The target was a DUF995 domain-containing protein from Amylibacter: MFRLVLLLIFLANPTLAQGWHLLDGKQIKSALTSRTISYGTEQQDFKATGKTLYQTQTDGHWGRWRVRGNKYCSQWPPNKAWTCYKIHASSDGRKLRFEDKSGKMLEGRYVDLN

The starting design was an 81-residue minibinder: SSSSSFPFGGGAASAFRYDDRKFRRLLRRRGRRNPRIRRALEAVERARAAGDEDALADKKFDALEALANVMPAEEIRRRLQ

Here is the predicted structure of the unmutated complex.
């Protein structure tokens, strides 16, 4: 009985396989450059040129992105202000979380992973 | 608007709603004395003539950015709405 409970505890401990880690600036650049991230019905392309395309079901919106320190930053014309986010990556390499200054997270998935 | 713009900032989803004819007119006016704006307008018109919607959106972004370098964002929004 205790061995089955211990086995279930080991089998039910997938949080170690689903861990998240904060990316530094170099890791952010590698994680985003030339990649496409889906947020569900919306997605975002990150071009090596520093352009980014945010697509909804009906519209696309171009902006700029860059890495400053250990954050991803974006700017959306005609607005010239930059907004910056921490990025966390899942341990399996399939997901990213974008964290704003208030600690709110938005999760995205790479669209080109099987 | 607040729910759709999280990773790219609060203003992105509300941007780019502007009158295309006013946009082209403003680019022509400013392009007379600004070669960078004139070249940006030319790229927009080439993409439009080619029927390439992705390129058109990309060149419109370049042109909007070129305007933003010489005009405040609030003035751009006012003139293009």
């Amino acid at each position: 009985m205790f061995r089955l409970v211990l086995l279930l505890i080991f089998l039910a401990n997938p949080t170690l396989a689903q861990g998240w880690h904060l990316l530094d600036g170099k890791q952010i650049k590698s994680a985003l450059t030339s990649r496409t991230i889906s947020y569900g019905t919306e997605q975002q392309d990150f071009k090596a040129t520093g352009k980014t395309l945010y697509q909804t079901q009906t519209d696309g919106h171009w902006g700029r992105w860059r890495v400053r320190g250990n954050k991803y930053c974006s700017q959306w014309p005609p607005n010239k202000a930059w907004t910056c986010y921490k990025i966390h990556a899942s341990s399996d390499g399939r997901k990213l979380r974008f964290e704003d200054k208030s600690g709110k997270m938005l999760e995205g998935r790479y669209v080109d992973l099987n | 608007s607040s729910s759709s713009s999280f990773p790219f900032g609060g203003g992105a989803a509300s941007a780019f709603r502007y009158d295309d004819r006013k946009f082209r007119r403003l680019l022509r006016r400013r392009g007379r004395r600004n070669p960078r704006i004139r070249r940006a307008l030319e790229a927009v018109e080439r993409a439009r003539a080619a029927g390439d919607e992705d390129a058109l959106a990309d060149k419109k972004f370049d042109a909007l950015e070129a305007l933003a370098n010489v005009m405040p964002a609030e003035e751009i929004r006012r003139r293009l709405q």

The site on the target comprised strand residues, including Lys51, Tyr54, His61, Trp62, Arg64 and Tyr85, and a loop running from Trp76 through Pro77 and Pro78 to Lys80. All structures and binding effects described here were computed, not measured. Each candidate was made from the best design so far, called the reference, and compared with it. The first reference was the starting design, which could not be placed confidently on the target.

## Candidate 1

S5Y+R24M+L64Y ranked worse than the reference. The mutations lay in the binder's N-terminal loop, helix 1 and helix 3, respectively. Neither design had a reliable pose, so contacts could not explain the result.

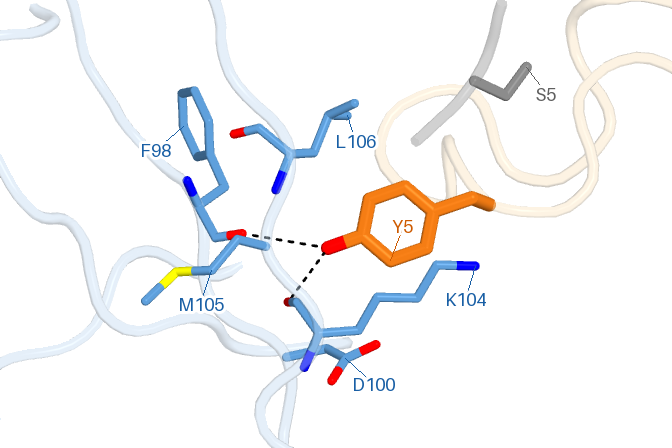
S5Y, with the old side chain gray, the new one orange, and target residues including Phe98 and Leu106 blue. Here and below, any dashes link polar atoms that lie close in one sampled model; the text goes by what most predictions agree on, which may be fewer bonds.

## Candidate 2

A15L+Y18P ranked far better and became the reference. A credible pose emerged, with the binder's Leu15 against target Tyr54 and His61. The larger aliphatic side chain plausibly covered these rings better than alanine could. Pro18 made no lasting contact but may have shaped the binder's loop, so neither mutation could take sole credit.

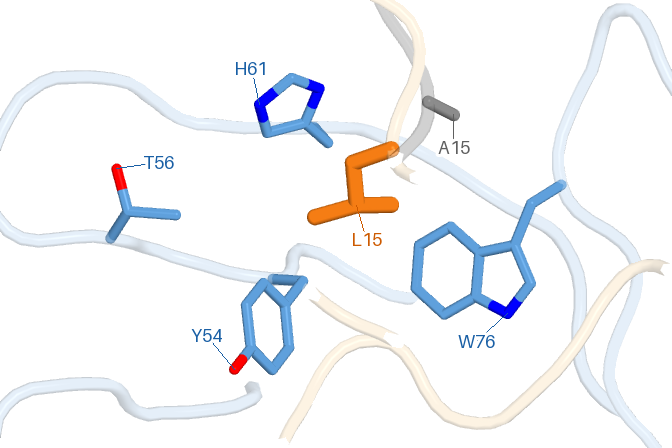
A15L beside target Tyr54, His61 and Trp76.

## Candidate 3

The calculation strongly disfavored P35A+A57Q+E65V. In helix 3 of the binder, Glu65 had formed a salt bridge with target Arg64 and rested on Pro77. Valine touched both but could not pair with the charge, and binder Asn69 lost its hydrogen bond to target Lys80. Those losses may have mattered, since binder position 35 stayed off the interface and position 57 still only grazed target Trp62.

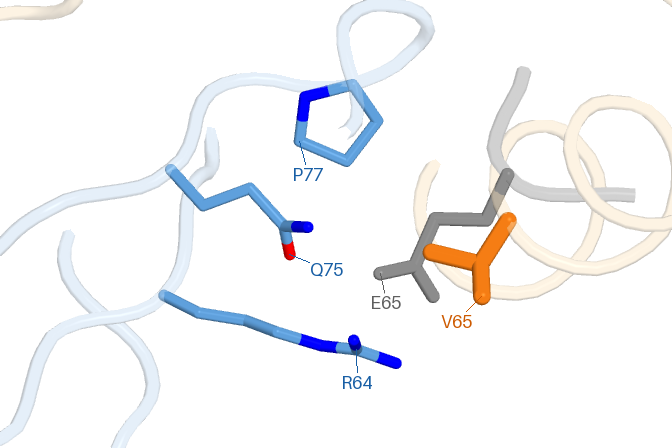
E65V with target Arg64, Gln75 and Pro77.

## Candidate 4

F8Y+A57F ranked far worse, and the pose became uncertain. The binder's Phe8 had occupied a hydrophobic patch formed by target Tyr39, Phe98 and Leu106. An added hydroxyl there, or a bulky ring replacing Ala57 near target Trp62, may have been hard to accommodate.

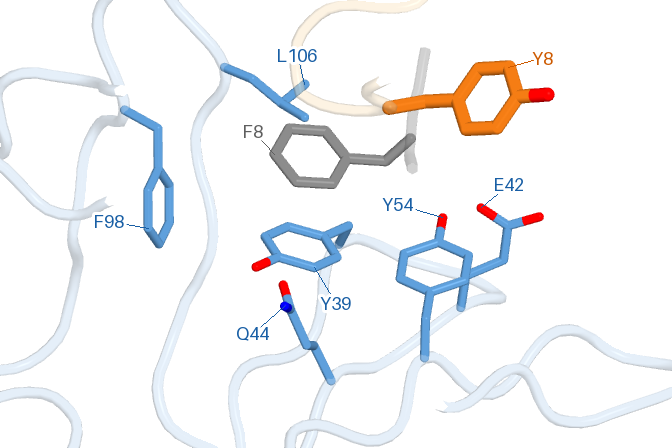
F8Y among target Tyr39, Phe98 and Leu106.

## Candidate 5

F8P+F16A was heavily disfavored. With two aromatic rings removed from the binder's loop, the pose shifted. Pro8 met target Tyr85, and position 16 left target Pro78 for Asp59 and His61. Binder Leu15 also came away from target Tyr54 and His61, a likely part of the cost.

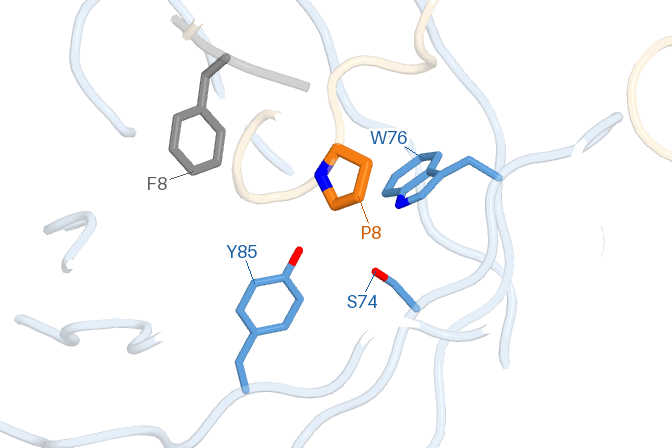
F8P near target Ser74, Trp76 and Tyr85.

## Candidate 6

F8P+R36E+F61L ranked worse. Here the binder's Pro8 kept the hydrophobic patch and added backbone hydrogen bonds to target Ser74 and Tyr85, while position 36 made no steady contact. In helix 3, Phe61 had spanned target Lys51, Trp62, Gly63, Arg64 and Pro77. Leucine no longer reached Lys51 or Trp62, which may explain the decline.

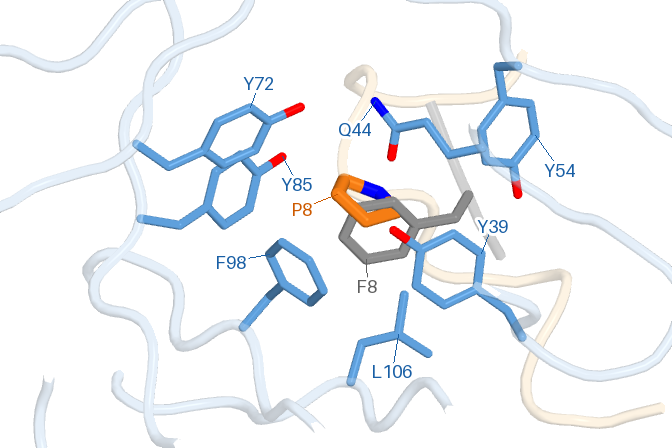
F8P with target Tyr39, Tyr85, Phe98 and Leu106.

## Candidate 7

L15A+E65V ranked far worse, leaving no dependable pose. It removed both the leucine that had covered target Tyr54 and His61 and the glutamate that had paired with target Arg64. The binder's loop and helix 3 probably lost support together.

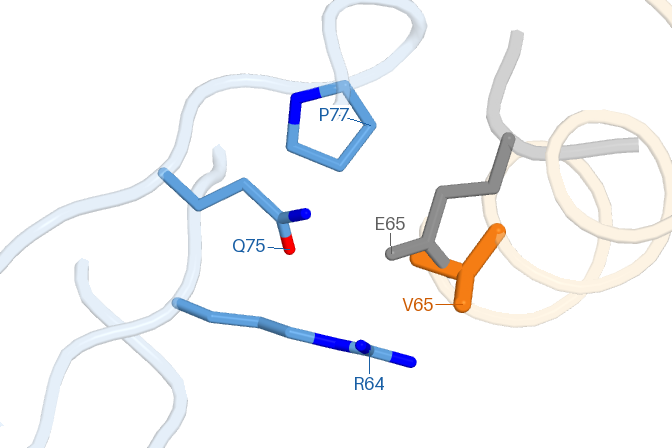
E65V beside target Arg64, Gln75 and Pro77.

## Candidate 8

F6P+F8P+N69D was favored by the calculation and carried forward. In helix 3, Asp69 turned a hydrogen bond with target Lys80 into a salt bridge, a good chemical match for lysine. In the binder's loop, position 6 let go of target Leu106, position 8 moved from the hydrophobic patch to target Tyr54, and Ala12 met target Trp76. The prolines may have stiffened this glycine- and serine-rich segment. F8P had also appeared in two disfavored candidates, so its own contribution remained unclear.

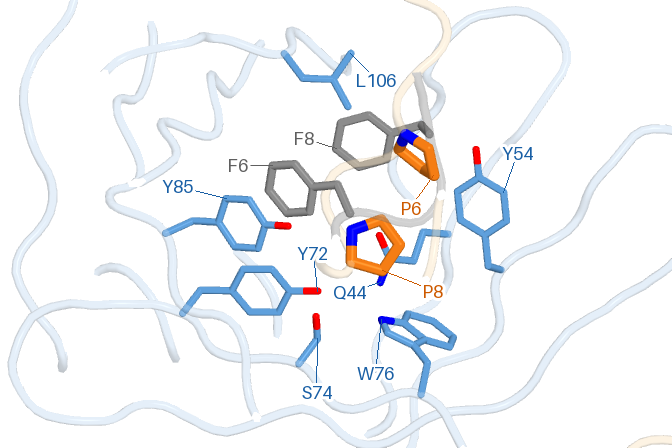
F8P and F6P with target Tyr54, Trp76, Tyr85 and Leu106.

## Candidate 9

L15Y+F16L+A68L ranked far below the new reference and could not be placed reliably. Binder Leu15 had nestled among target Tyr54, His61 and Trp76. Binder Phe16 and Ala68 had both touched target Pro78, with Ala68 also meeting Lys80. Crowding at position 15 or 68 and loss of the ring at 16 were all possible causes.

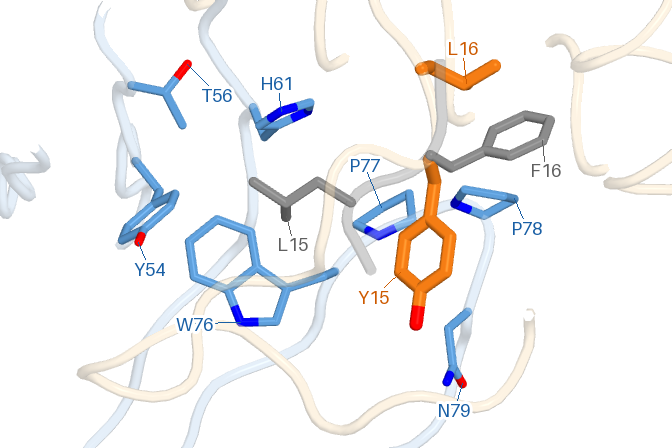
L15Y and F16L near target Tyr54, His61, Trp76 and Pro78.

## Candidate 10

The calculation strongly disfavored S3L+L15A. Binder position 3 had no steady partner before or after. Ala15, however, gave up target Tyr54 and Trp76 and only brushed His61, which binder Arg17 also left. This was the clearest sign that leucine's bulk helped anchor the loop.

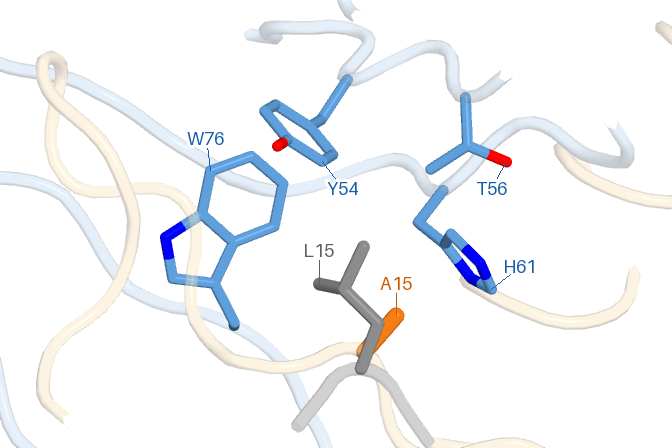
L15A facing target Tyr54, His61 and Trp76.

## Candidate 11

A57I+F61M+E65L ranked better, and all three helix 3 mutations entered the reference. Where Ala57 had only skimmed the target, Ile57 packed against its Lys51 and Trp62. Met61 kept all of phenylalanine's partners. Leu65 gave up the salt bridge to target Arg64 but lay against Gln75, Pro77 and Lys80.

These side chains formed a nonpolar stripe along the helix, plausibly suited to the target's rings and the aliphatic stems of its lysines. Binder Asp54 gained a salt bridge to target Lys51, and binder Phe16 and Asp58 gained backbone hydrogen bonds to target His61 and Arg64, although some loop packing was lost. The charge at position 65 was thus dispensable here, perhaps because leucine reached surface that valine had not.

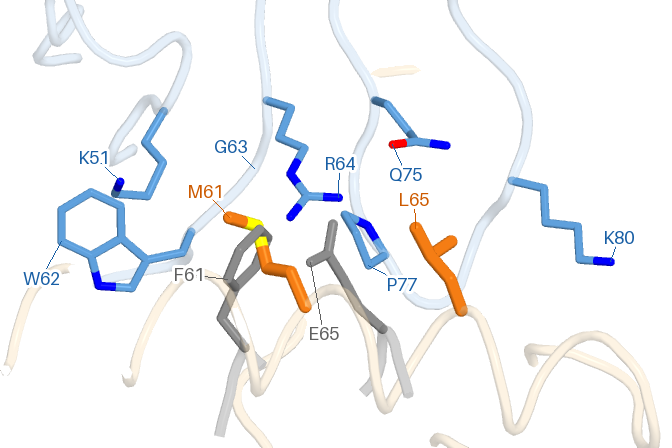
F61M and E65L with target Trp62, Arg64, Pro77 and Lys80.

## Candidate 12

I57V+M61I+A73G was disfavored. Binder Val57 kept the same partners, but the branched Ile61 lost target Trp62, as leucine had earlier. In helix 4, Gly73 scarcely reached target Pro78, which binder Leu64 also left. Thinner packing in both places was a reasonable explanation.

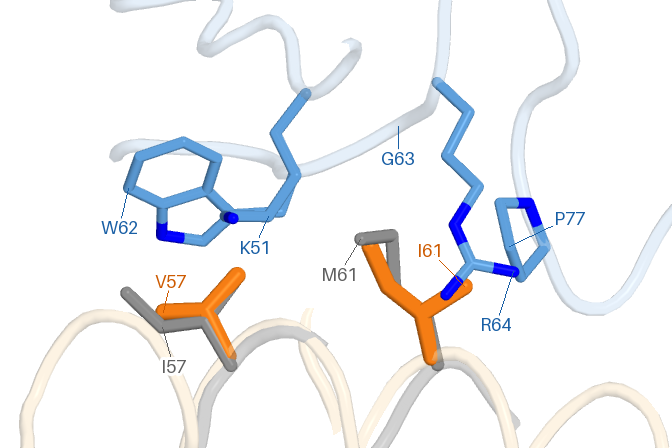
M61I and I57V beside target Lys51, Trp62 and Arg64.

## Candidate 13

P6K+P7A ranked about level with the reference and was not kept. In the reference, binder Pro6 touched target Tyr54, and Pro7 made a backbone hydrogen bond to target Tyr85. That bond disappeared, but both new residues met Tyr54, Lys6 also reached target Glu42, and binder Asp58 paired with target Lys51. Gains and losses may have cancelled.

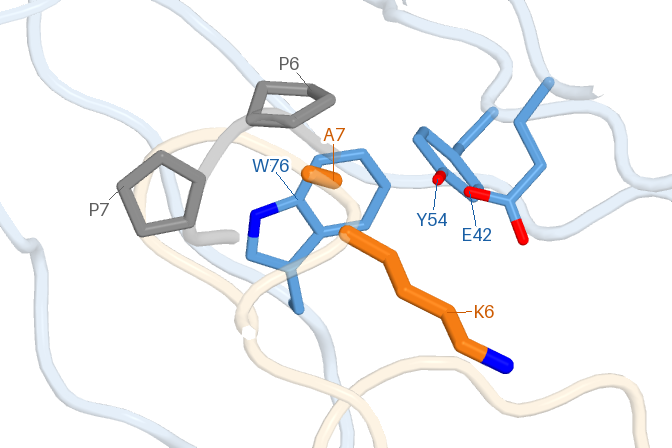
P7A and P6K near target Glu42, Tyr54 and Trp76.

## Candidate 14

L64M+L65E+R77H ranked worse. The binder's restored Glu65 regained its salt bridge with target Arg64, but the pose shifted and binder Asp58 lost its bonds to that arginine. Met64 kept leucine's contacts, whereas target Pro78 lost binder Phe16 and was only grazed by His77. The new charge pair seemed merely to replace another while packing suffered.

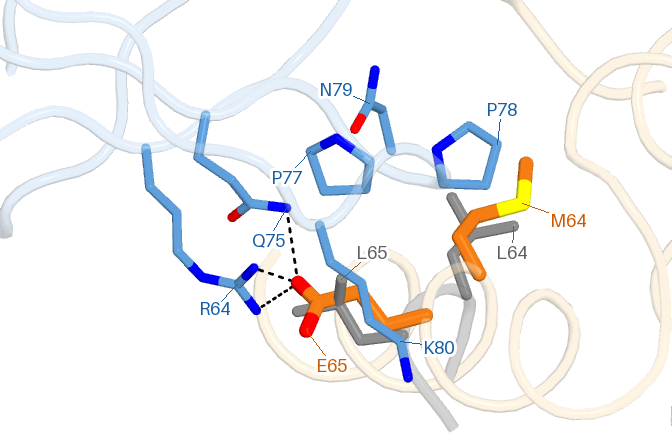
L65E and L64M with target Arg64, Gln75, Pro77 and Pro78.

## Candidate 15

The calculation disfavored D62Q+L64Y+R77M. Binder Tyr64 and Met77 preserved the contacts with the target's prolines, but neutral Gln62 lost the salt bridge that aspartate had made to target Arg64. Backbone hydrogen bonds to target His61 and Arg64 also vanished, suggesting that the cost lay mainly in polar contacts.

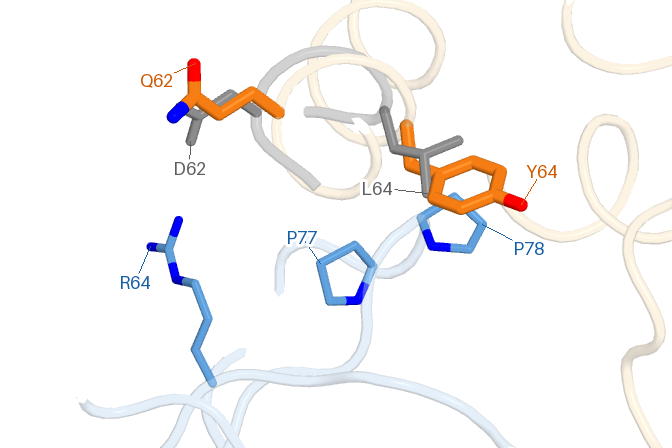
L64Y and D62Q beside target Arg64, Pro77 and Pro78.

## Candidate 16

S5P+M61F ranked worse. Binder position 5 remained without a steady partner, and Phe61 touched the same target residues as methionine. Nearby, binder Asp58 traded its bonds with target Arg64 for a salt bridge with Lys51. Flexible methionine may have fitted this helix face better, although an effect of proline on the loop could not be excluded.

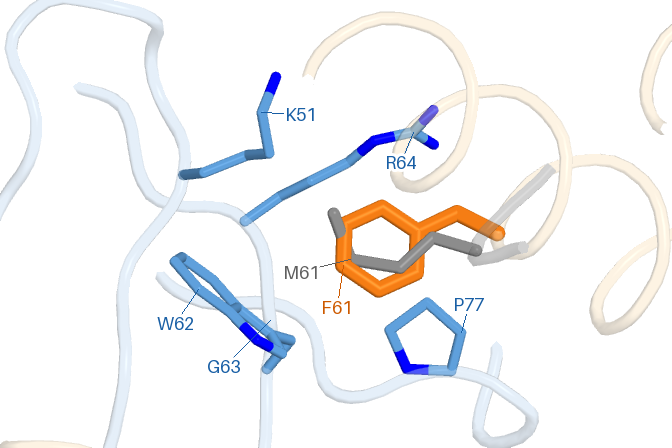
M61F among target Lys51, Trp62, Arg64 and Pro77.

## What the predictions favored

Candidate 11 was the best design overall, carrying F6P+F8P+A15L+Y18P+A57I+F61M+E65L+N69D. It ranked far better than the start and had a confidently predicted interface.

Its sequence was: SSSSSPPPGGGAASLFRPDDRKFRRLLRRRGRRNPRIRRALEAVERARAAGDEDALIDKKMDALLALADVMPAEEIRRRLQ

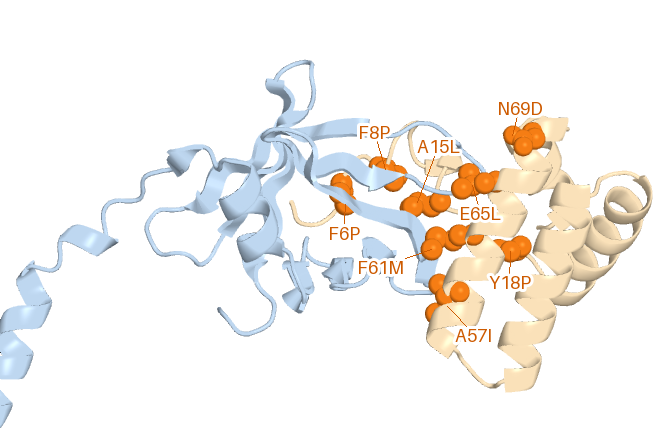
The final complex, with the target pale blue, the binder pale orange, and side chains that differ from the start as orange spheres.

In the binder's loop, the predictions favored leucine at position 15 against target Tyr54, His61 and Trp76. Beside it, binder Phe16 covered target Pro78 and Arg17 paired with target Asp59. Positions 6 and 7 were more tolerant.

Along helix 3, they favored nonpolar side chains with enough reach: Ile57 and Met61 over target Lys51 and Trp62, and Leu64 and Leu65 over the target's proline-containing loop, where helix 4 added packing on Pro78. Acidic binder residues bordered this stripe, with Asp54 facing target Lys51, Asp58 and Asp62 facing Arg64, and Asp69 facing Lys80.

The changes to avoid, each seen only alongside other mutations, were alanine or tyrosine at binder position 15, loss of the ring at 16, leucine, isoleucine or phenylalanine in place of methionine at 61, loss of the charge at 62, valine or a return to glutamate at 65, and thinner coverage of target Pro78.